An arginine on a helix sits at the heart of this site, with aspartates and tyrosines from an antibody Fv gathered around it. It belongs to our target, a helix-turn-helix domain-containing protein.

Target sequence: MVANMTPTETPAPPTEGTVTEASNAFDIPKRSLHRAIERGMIPARKIGPLFVVDMEAARLYGEVFKARRALDAYTGRAGGDE

Starting Fv: VH: QVQLVQSGAEVKKPGASVKVSCKASGYTFTNNYMNWVRQAPGQGLEWMGWIGPRFDKTNYAQKVQGRVTMTADTSTSTAYMDLRSLRSDDTAVYYCARDEDVDFDYDYWVWGQGTTVTVSS VL: DIVMTQTPLSLSVTPGQPASISCKSSQSFVDDNGDTDFYWYLQKPGQPPQLLIYKVSNRFSGVPDRFSGSGSGTDFTLKISRVEAEDVGIYYCMQESDLKYTFGQGTKVEIK

The two are predicted to dock like this:
Amino acid sequence: MVANMTPTETPAPPTEGTVTEASNAFDIPKRSLHRAIERGMIPARKIGPLFVVDMEAARLYGEVFKARRALDAYTGRAGGDE
Amino acid sequence: QVQLVQSGAEVKKPGASVKVSCKASGYTFTNNYMNWVRQAPGQGLEWMGWIGPRFDKTNYAQKVQGRVTMTADTSTSTAYMDLRSLRSDDTAVYYCARDEDVDFDYDYWVWGQGTTVTVSS
Amino acid sequence: DIVMTQTPLSLSVTPGQPASISCKSSQSFVDDNGDTDFYWYLQKPGQPPQLLIYKVSNRFSGVPDRFSGSGSGTDFTLKISRVEAEDVGIYYCMQESDLKYTFGQGTKVEIK
Repeated sequence: MVANMTPTETPAPPTEGTVTEASNAFDIPKRSLHRAIERGMIPARKIGPLFVVDMEAARLYGEVFKARRALDAYTGRAGGDE
Repeated sequence: QVQLVQSGAEVKKPGASVKVSCKASGYTFTNNYMNWVRQAPGQGLEWMGWIGPRFDKTNYAQKVQGRVTMTADTSTSTAYMDLRSLRSDDTAVYYCARDEDVDFDYDYWVWGQGTTVTVSS
Repeated sequence: DIVMTQTPLSLSVTPGQPASISCKSSQSFVDDNGDTDFYWYLQKPGQPPQLLIYKVSNRFSGVPDRFSGSGSGTDFTLKISRVEAEDVGIYYCMQESDLKYTFGQGTKVEIK
């Protein structure tokens, strides 16, 4: 017998957020997010002094960020940028 | 390979302005911040600020806030540092330095050759 | 702004002897990820600075293992286990916090 009751719906996650919101939501340093925006890795637009970012892109960037750091720690670090 | 080629030496009088250029090649200019650092004769390094060329975002050191303007021309891959109201203690070698975020881990800078600015009456 | 204070400001070392340089910050600057973005640079005569150490203790590629960095909180140290003639120059600590940078005033290392 399979349970098939779903008592509540989870709200859809926001599609856009500030750098601060993305940093808190995905555990990514704000410095890393600002650099990713500058390099075109995360879609963003500027509203006055603030950046508003694509939150799904920021989430995916966060997964790459953490995986890269874990790999470097494991392998003892490939050389710097050359 | 990454190269930063700066404009030539300048001699200025107090109260004038100076604009130093930094021509970048060997990478996508809009991908990295460009720092400006100066070094007075016999003195240490002083960070002045950076510009992010993609969005014209700037960040200035407090000591030079209000006297400096950093700009970037993406069509020529050239960064500029304009320092106004010059004083004799602005005499220094001015460096541009491209900031690279290596593997989300640390900053690596590639430095220009430096531009000597002399401020004297 | 965070102030970085180096001691000593000048160091004269017999070749082959160790050297130690201290850098103290006016406040902690640990980032959101728990990292301390602290660097050591060497500026040889007539050259721009070159990176030696990043994130307190990590040697940059090609830097000899006689250079080591350590520290935590506000107190940081660069050690050179055996100073060689090529190590002459001015050593700078640098911190990054919120994409702002501050250098120490420099330590001149020379051979006596």

That arginine is Arg35. Binder residues are marked VH or VL, target residues are unmarked, and numbering runs sequentially along each chain. All structures and binding outcomes here are computed, not measured. Each step is compared with the parent sequence, the best design so far.

## Step 1: VH Phe55

Does VH F55D strengthen or weaken the complex?

Result: It greatly weakens the predicted complex. VH Phe55 rests against Ile37 and Phe51, a hydrophobic patch that probably suits a charged aspartate poorly. The variant cannot be placed reliably.

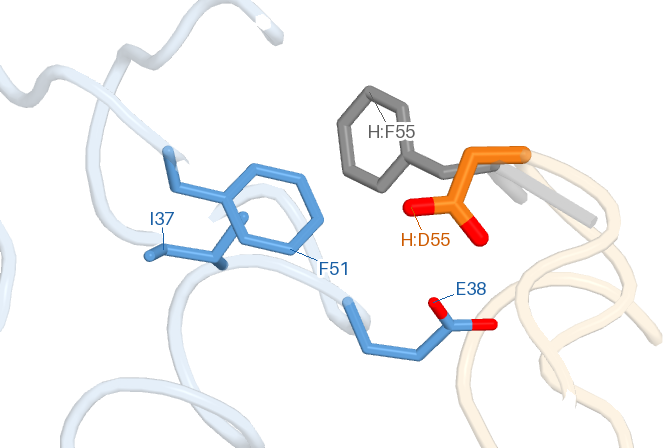
VH F55D overlaid on the parent pose, with the old side chain gray, the new one orange, and target Ile37, Glu38 and Phe51 blue. In every panel, a dashed line is a polar contact in that particular model; the description keeps to bonds found in a majority of the models.

## Step 2: VH Arg54

What happens to binding with VH R54D?

Result: Predicted binding deteriorates sharply. VH Arg54 hydrogen-bonds to the backbone of Glu38 and Arg39. The new pose is uncertain, but an aspartate side chain cannot donate those bonds and may repel Glu38.

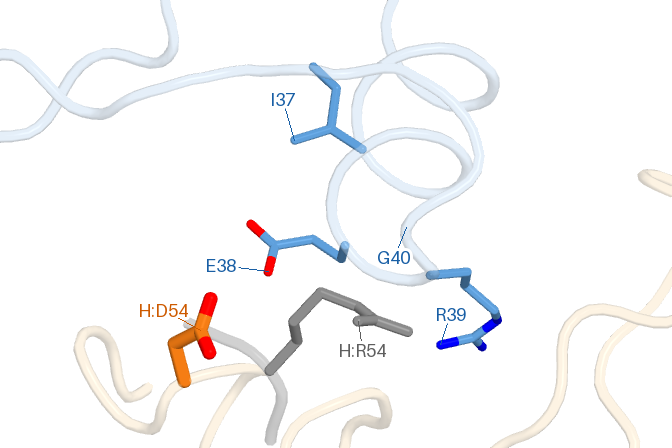
VH R54D beside target Glu38, Arg39 and Gly40.

## Step 3: VH Asp99

True or false: VH D99T would outperform the parent sequence.

Result: False, it is predicted to underperform. VH Asp99 forms a salt bridge with Arg35, which neutral threonine cannot replace. Its own contacts are unresolved.

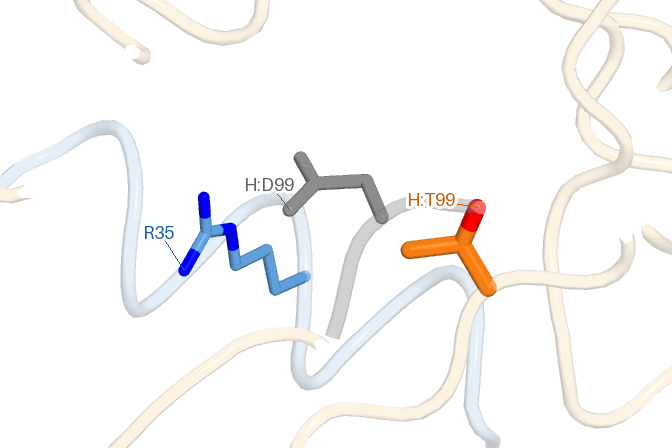
VH D99T beside target Arg35.

## Step 4: Two prolines and a leucine

Does VH F55P/E100P with VL F60L reduce the binder's hold?

Result: Yes, the predicted hold is much reduced. No dependable pose emerges. Losing the VH Phe55 ring is a plausible cause, since VH Glu100 only grazes Arg39 and VL Phe60 has no lasting contact, but the edits are not separated.

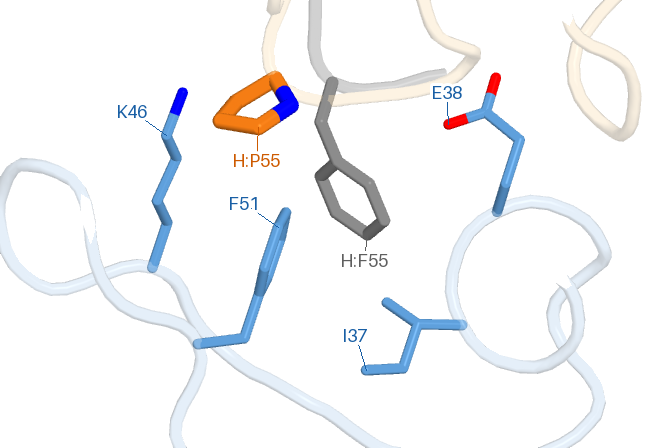
VH F55P overlaid on the parent pose, near target Ile37 and Phe51.

## Step 5: VL Glu96

If we introduce VL E96Y, does binding go down?

Result: Yes, predicted binding drops. VL Glu96 lies against Arg31 and pairs with its charge. Tyrosine's placement is unclear, but the lost salt bridge probably matters.

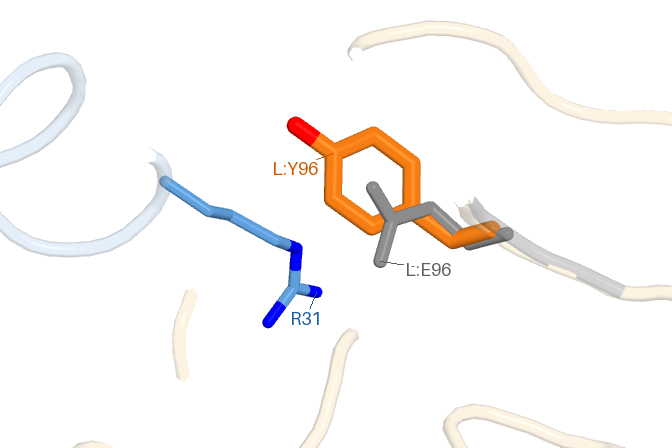
VL E96Y overlaid on the parent pose, near target Arg31.

## Step 6: VL Leu99

True or false: VL L99G would cost some binding.

Result: True, and the predicted loss is large. VL Leu99 leans on Arg31. Glycine removes that packing and may loosen the loop, though there is no trustworthy pose to check.

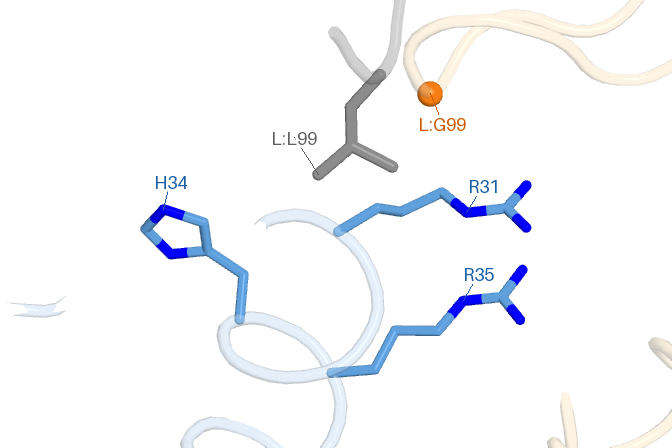
VL L99G with target Arg31, His34 and Arg35.

## Step 7: VH Gly52

Does VH G52P strengthen or weaken the complex?

Result: It weakens the modelled complex severely. VH Gly52 just brushes Glu38. Proline may crowd that spot or distort CDR-H2, but its position is unresolved.

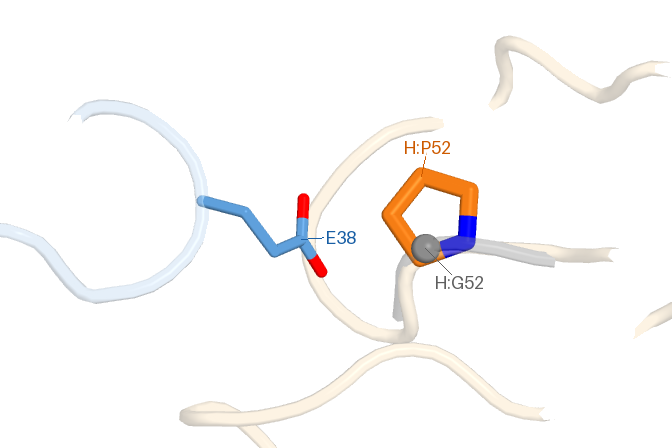
VH G52P overlaid on the parent pose, near target Glu38.

## Step 8: Tryptophan at VL 99

What happens to binding with VL L99W?

Result: It is expected to deteriorate. Tryptophan may be too bulky for leucine's place against Arg31, although the variant's geometry is uncertain.

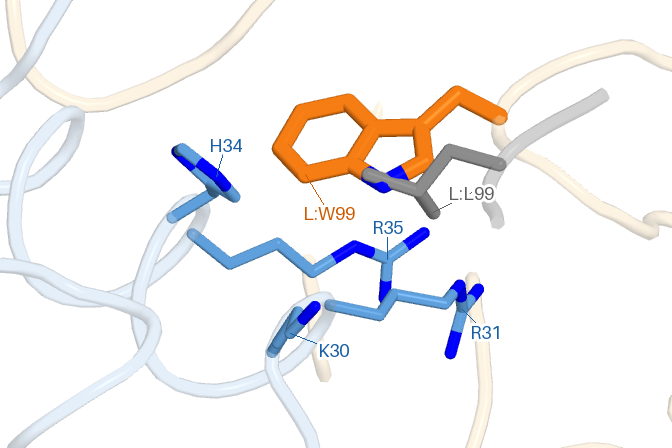
VL L99W with target Arg31, His34 and Arg35.

## Step 9: VL Asp37

True or false: VL D37Y would outperform the parent sequence.

Result: True, by a wide predicted margin. VL Asp37 hardly reaches Arg31, whereas tyrosine lies against it and hydrogen-bonds to it. VL Leu99 also gains contact with His34. Reach and surface seem to matter more here than opposite charge. The edit is carried forward.

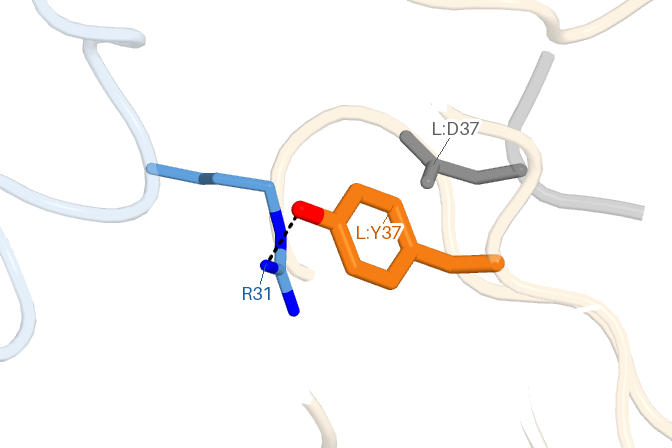
VL D37Y beside target Arg31.

## Step 10: Edits in three loops

Does VH K57T/E100V with VL L99G reduce the binder's hold?

Result: No, the predicted hold becomes firmer, and all three edits join the parent sequence. VH Lys57 rests on Phe51, while threonine only skims it and Lys46. VH Val100 gives up a faint touch on Arg35, and VL Gly99 loses leucine's packing on Arg31 and His34.

These losses do not explain the gain. VL L99G alone is very costly in step 6, so its companions or the new VL Tyr37 may compensate.

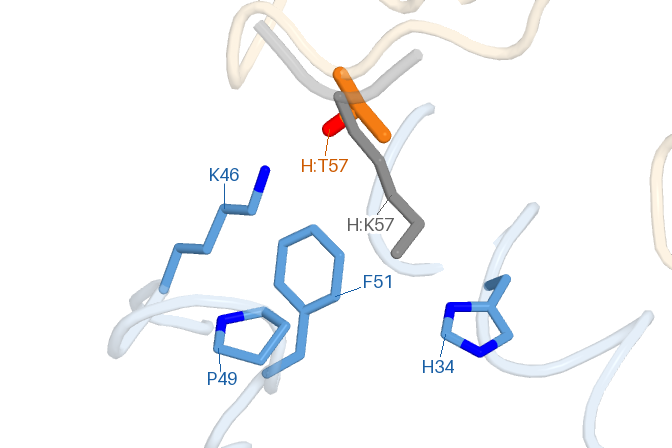
VH K57T with target His34, Lys46 and Phe51.

## Step 11: CDR-H1 and CDR-H2

If we introduce VH N31K/G52A/T57D, does binding go down?

Result: Yes, predicted binding drops steeply. VH Asn31 sits against Arg39, which could repel lysine, and the other edits lie near Glu38 and Phe51. With no reliable pose, the cause remains open.

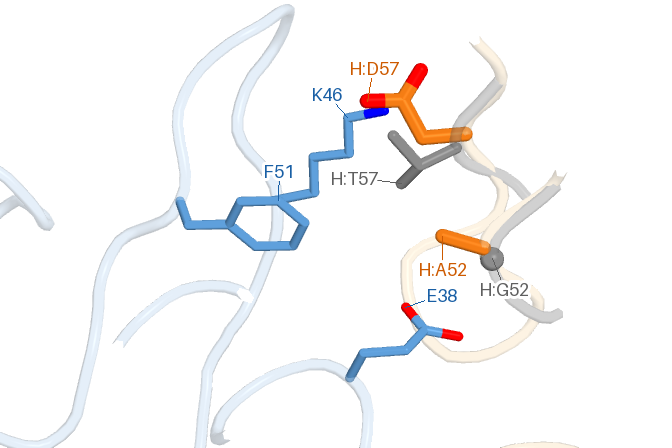
VH G52A/T57D overlaid on the parent pose, near target Glu38, Lys46 and Phe51.

## Step 12: Alanine at VH 52

True or false: VH G52A alone would cost some binding.

Result: True, a loss is predicted. Alanine presses on Glu38 and the pose shifts. VH Tyr33 and VH Thr57 gain hydrogen bonds to Glu38, and VH Asp99 pairs with Arg39. However, VH Asn31 leaves Arg39, VH Tyr33 releases the His34 backbone, and the VH Arg54 backbone loses its bond to Glu38. As with proline, there seems to be too little room.

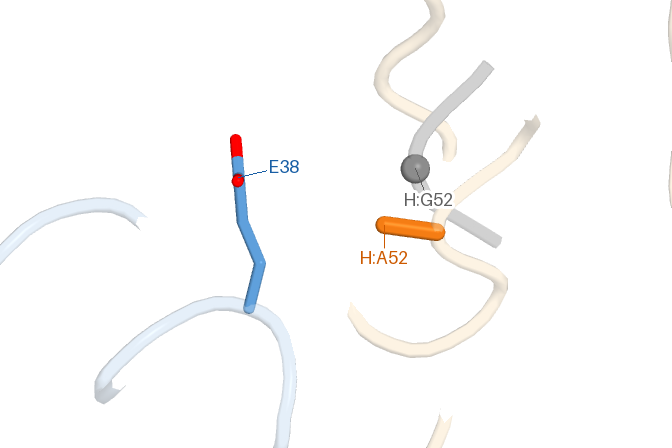
VH G52A beside target Glu38.

## Step 13: VH Thr57

Does VH T57D alone strengthen or weaken the complex?

Result: Neither, by prediction, so the parent sequence stands. Aspartate packs against Phe51 but approaches the like-charged Glu38, and VH Asn31 loses contact with Arg39. These effects may cancel.

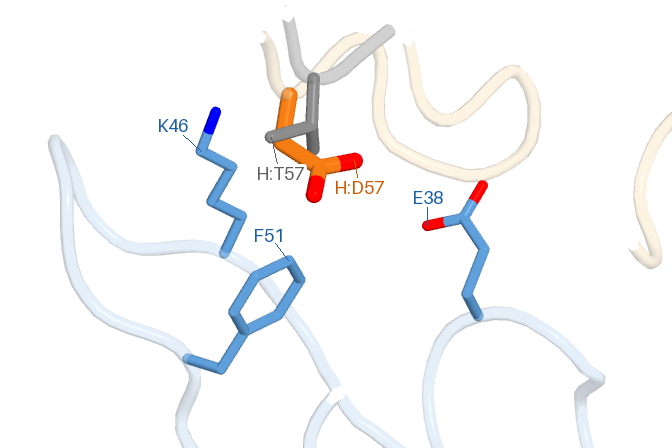
VH T57D with target Glu38, Lys46 and Phe51.

## Step 14: The middle of CDR-H3

What happens to binding with VH D101I/D103S/F104M?

Result: Computed binding deteriorates. VH Ile101 drops the contact with Arg35, and VH Ser103 the salt bridge to Arg68. VH Met104 keeps Tyr61 and Phe65 but trades Met41 for Val64, while VL Glu96 gains a bridge to Arg35. Removing acids among arginines may be the cost, though no edit is isolated.

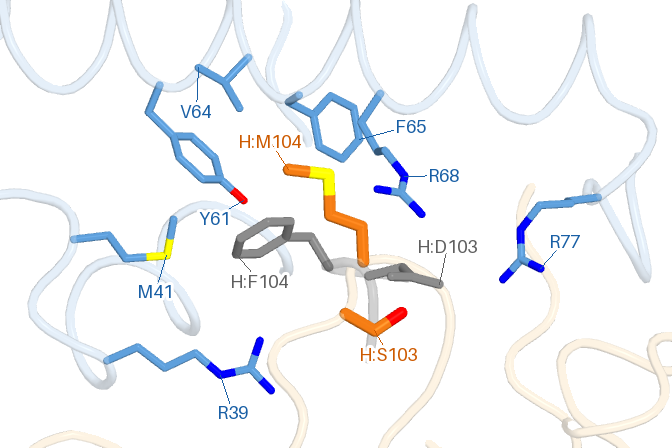
VH D103S/F104M with target Met41, Tyr61, Val64, Phe65 and Arg68.

## Step 15: VH Asp105

True or false: VH D105G would outperform the parent sequence.

Result: False, the two roughly tie in prediction, and aspartate stays. Glycine forfeits a salt bridge to Arg69, suggesting that this pair contributes little.

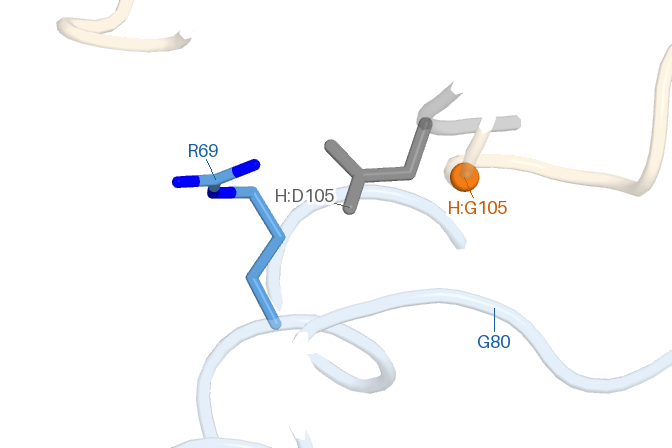
VH D105G with target Arg69 and Gly80.

## Step 16: VH Val100

Does VH V100P reduce the binder's hold?

Result: No, the modelled hold becomes firmer, and the edit is kept. Valine has no stable contact and proline only grazes Arg35, but their neighbours rearrange. VH Asp99 adds a backbone hydrogen bond to Arg35, and VH Asp101 bridges to Arg31 and Arg39. In exchange, VH Asp103 and VH Asp105 lose their bridges to Arg68 and Arg69, and VH Phe104 leaves Phe65. Proline probably acts by shaping the loop.

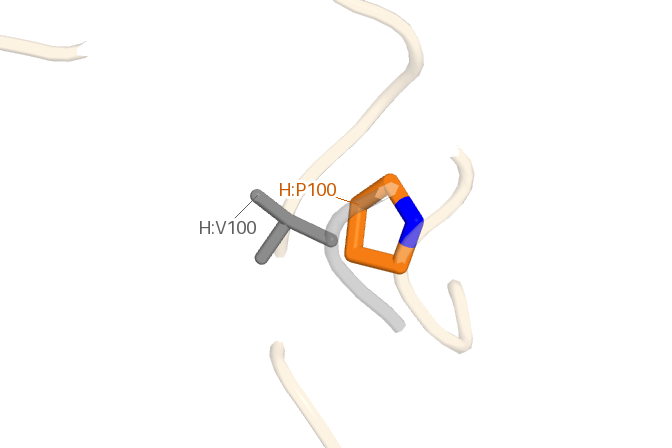
VH V100P, with no target residue close enough to draw.

## Step 17: CDR-H1 and CDR-H3

If we introduce VH Y33K/D99E/F104I, does binding go down?

Result: Yes, predicted binding falls a long way. VH Lys33 loses tyrosine's bond to His34 and its packing on Arg35 and Glu38. VH Glu99 retains only the salt bridge to Arg35. VH Ile104 keeps a backbone bond to Arg68 but none of the ring's packing.

The pose shifts too: VH Asp103 gains a bond to Ser32, while VH Asp101, VH Tyr106 and VL Tyr101 lose contacts. The missing aromatic rings are plausible causes, but neither is tested alone.

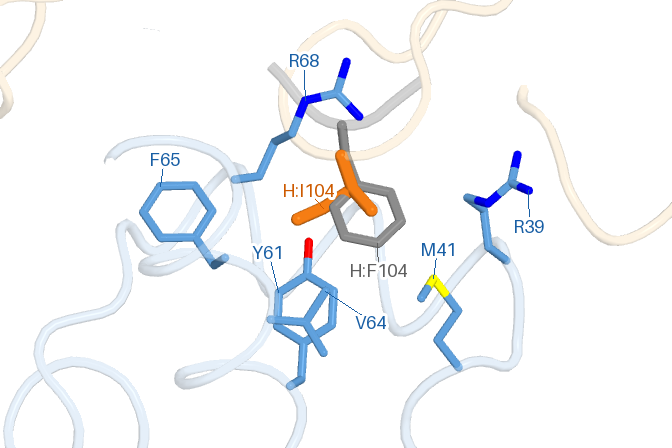
VH F104I with target Arg39, Met41, Tyr61, Val64 and Arg68.

## Step 18: Around the rim

True or false: VH T30P/Y108D with VL Y54W would cost some binding.

Result: False; predicted binding is about the same, and the parent sequence stays. Before and after, VH 30 only brushes Glu38, VL 54 skims Ala78, and VH 108 makes no lasting contact. Hydrogen bonds from VH Tyr33 to His34 and VH Asp99 to Arg35 disappear without evident cost, as does a bridge from VH Asp105 to Arg39.

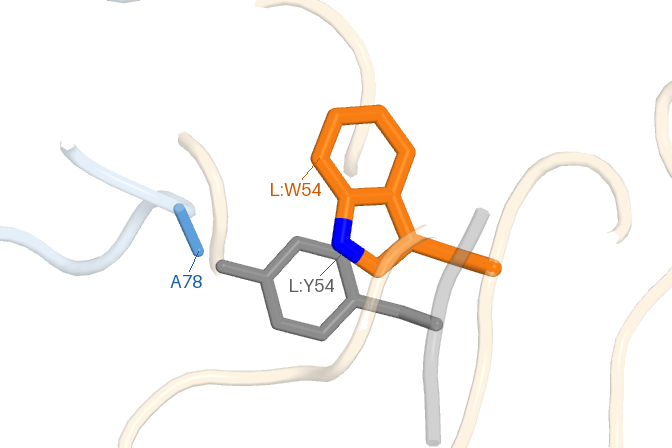
VL Y54W beside target Ala78.

## What this target wants

The top-ranked design comes from step 16. It carries VH K57T/E100P and VL D37Y/L99G, and is predicted to bind far better than the start.

Final Fv: VH: QVQLVQSGAEVKKPGASVKVSCKASGYTFTNNYMNWVRQAPGQGLEWMGWIGPRFDTTNYAQKVQGRVTMTADTSTSTAYMDLRSLRSDDTAVYYCARDPDVDFDYDYWVWGQGTTVTVSS VL: DIVMTQTPLSLSVTPGQPASISCKSSQSFVDDNGDTYFYWYLQKPGQPPQLLIYKVSNRFSGVPDRFSGSGSGTDFTLKISRVEAEDVGIYYCMQESDGKYTFGQGTKVEIK

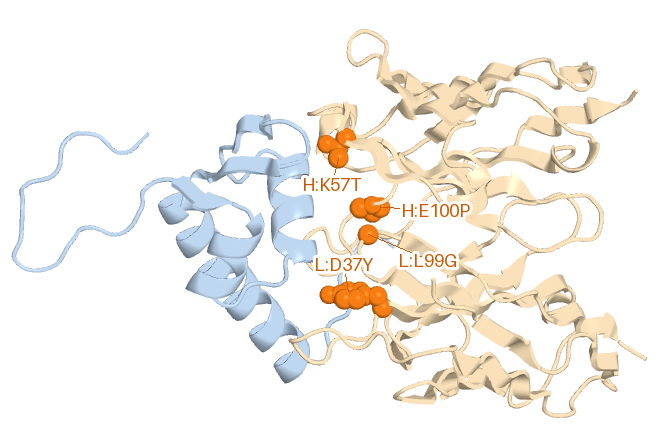
The final complex, with the target pale blue, the binder pale orange, and side chains that differ from the start as orange spheres.

The predictions favor acids and tyrosines around the target's arginines. VH Asp99 and VL Glu96 supply charge for Arg35 and Arg31, joined by VH Asp101, while VL 37 does much better with tyrosine than aspartate. They also favor aromatic packing: VH Phe55 on Ile37 and Phe51 and, judging only from combined edits, VH Tyr33 on Arg35 and Glu38 and VH Phe104 on Met41, Tyr61 and Val64.

The preferred loops keep VH Arg54 to bond with the target backbone, glycine at VH 52 and proline at VH 100. VH 57, VH 105 and the rim tolerate the edits tried, while VL 99 seems to depend on context. The predictions argue against crowding Glu38, putting charge on the Ile37 patch, or removing the acids that meet Arg31 and Arg35.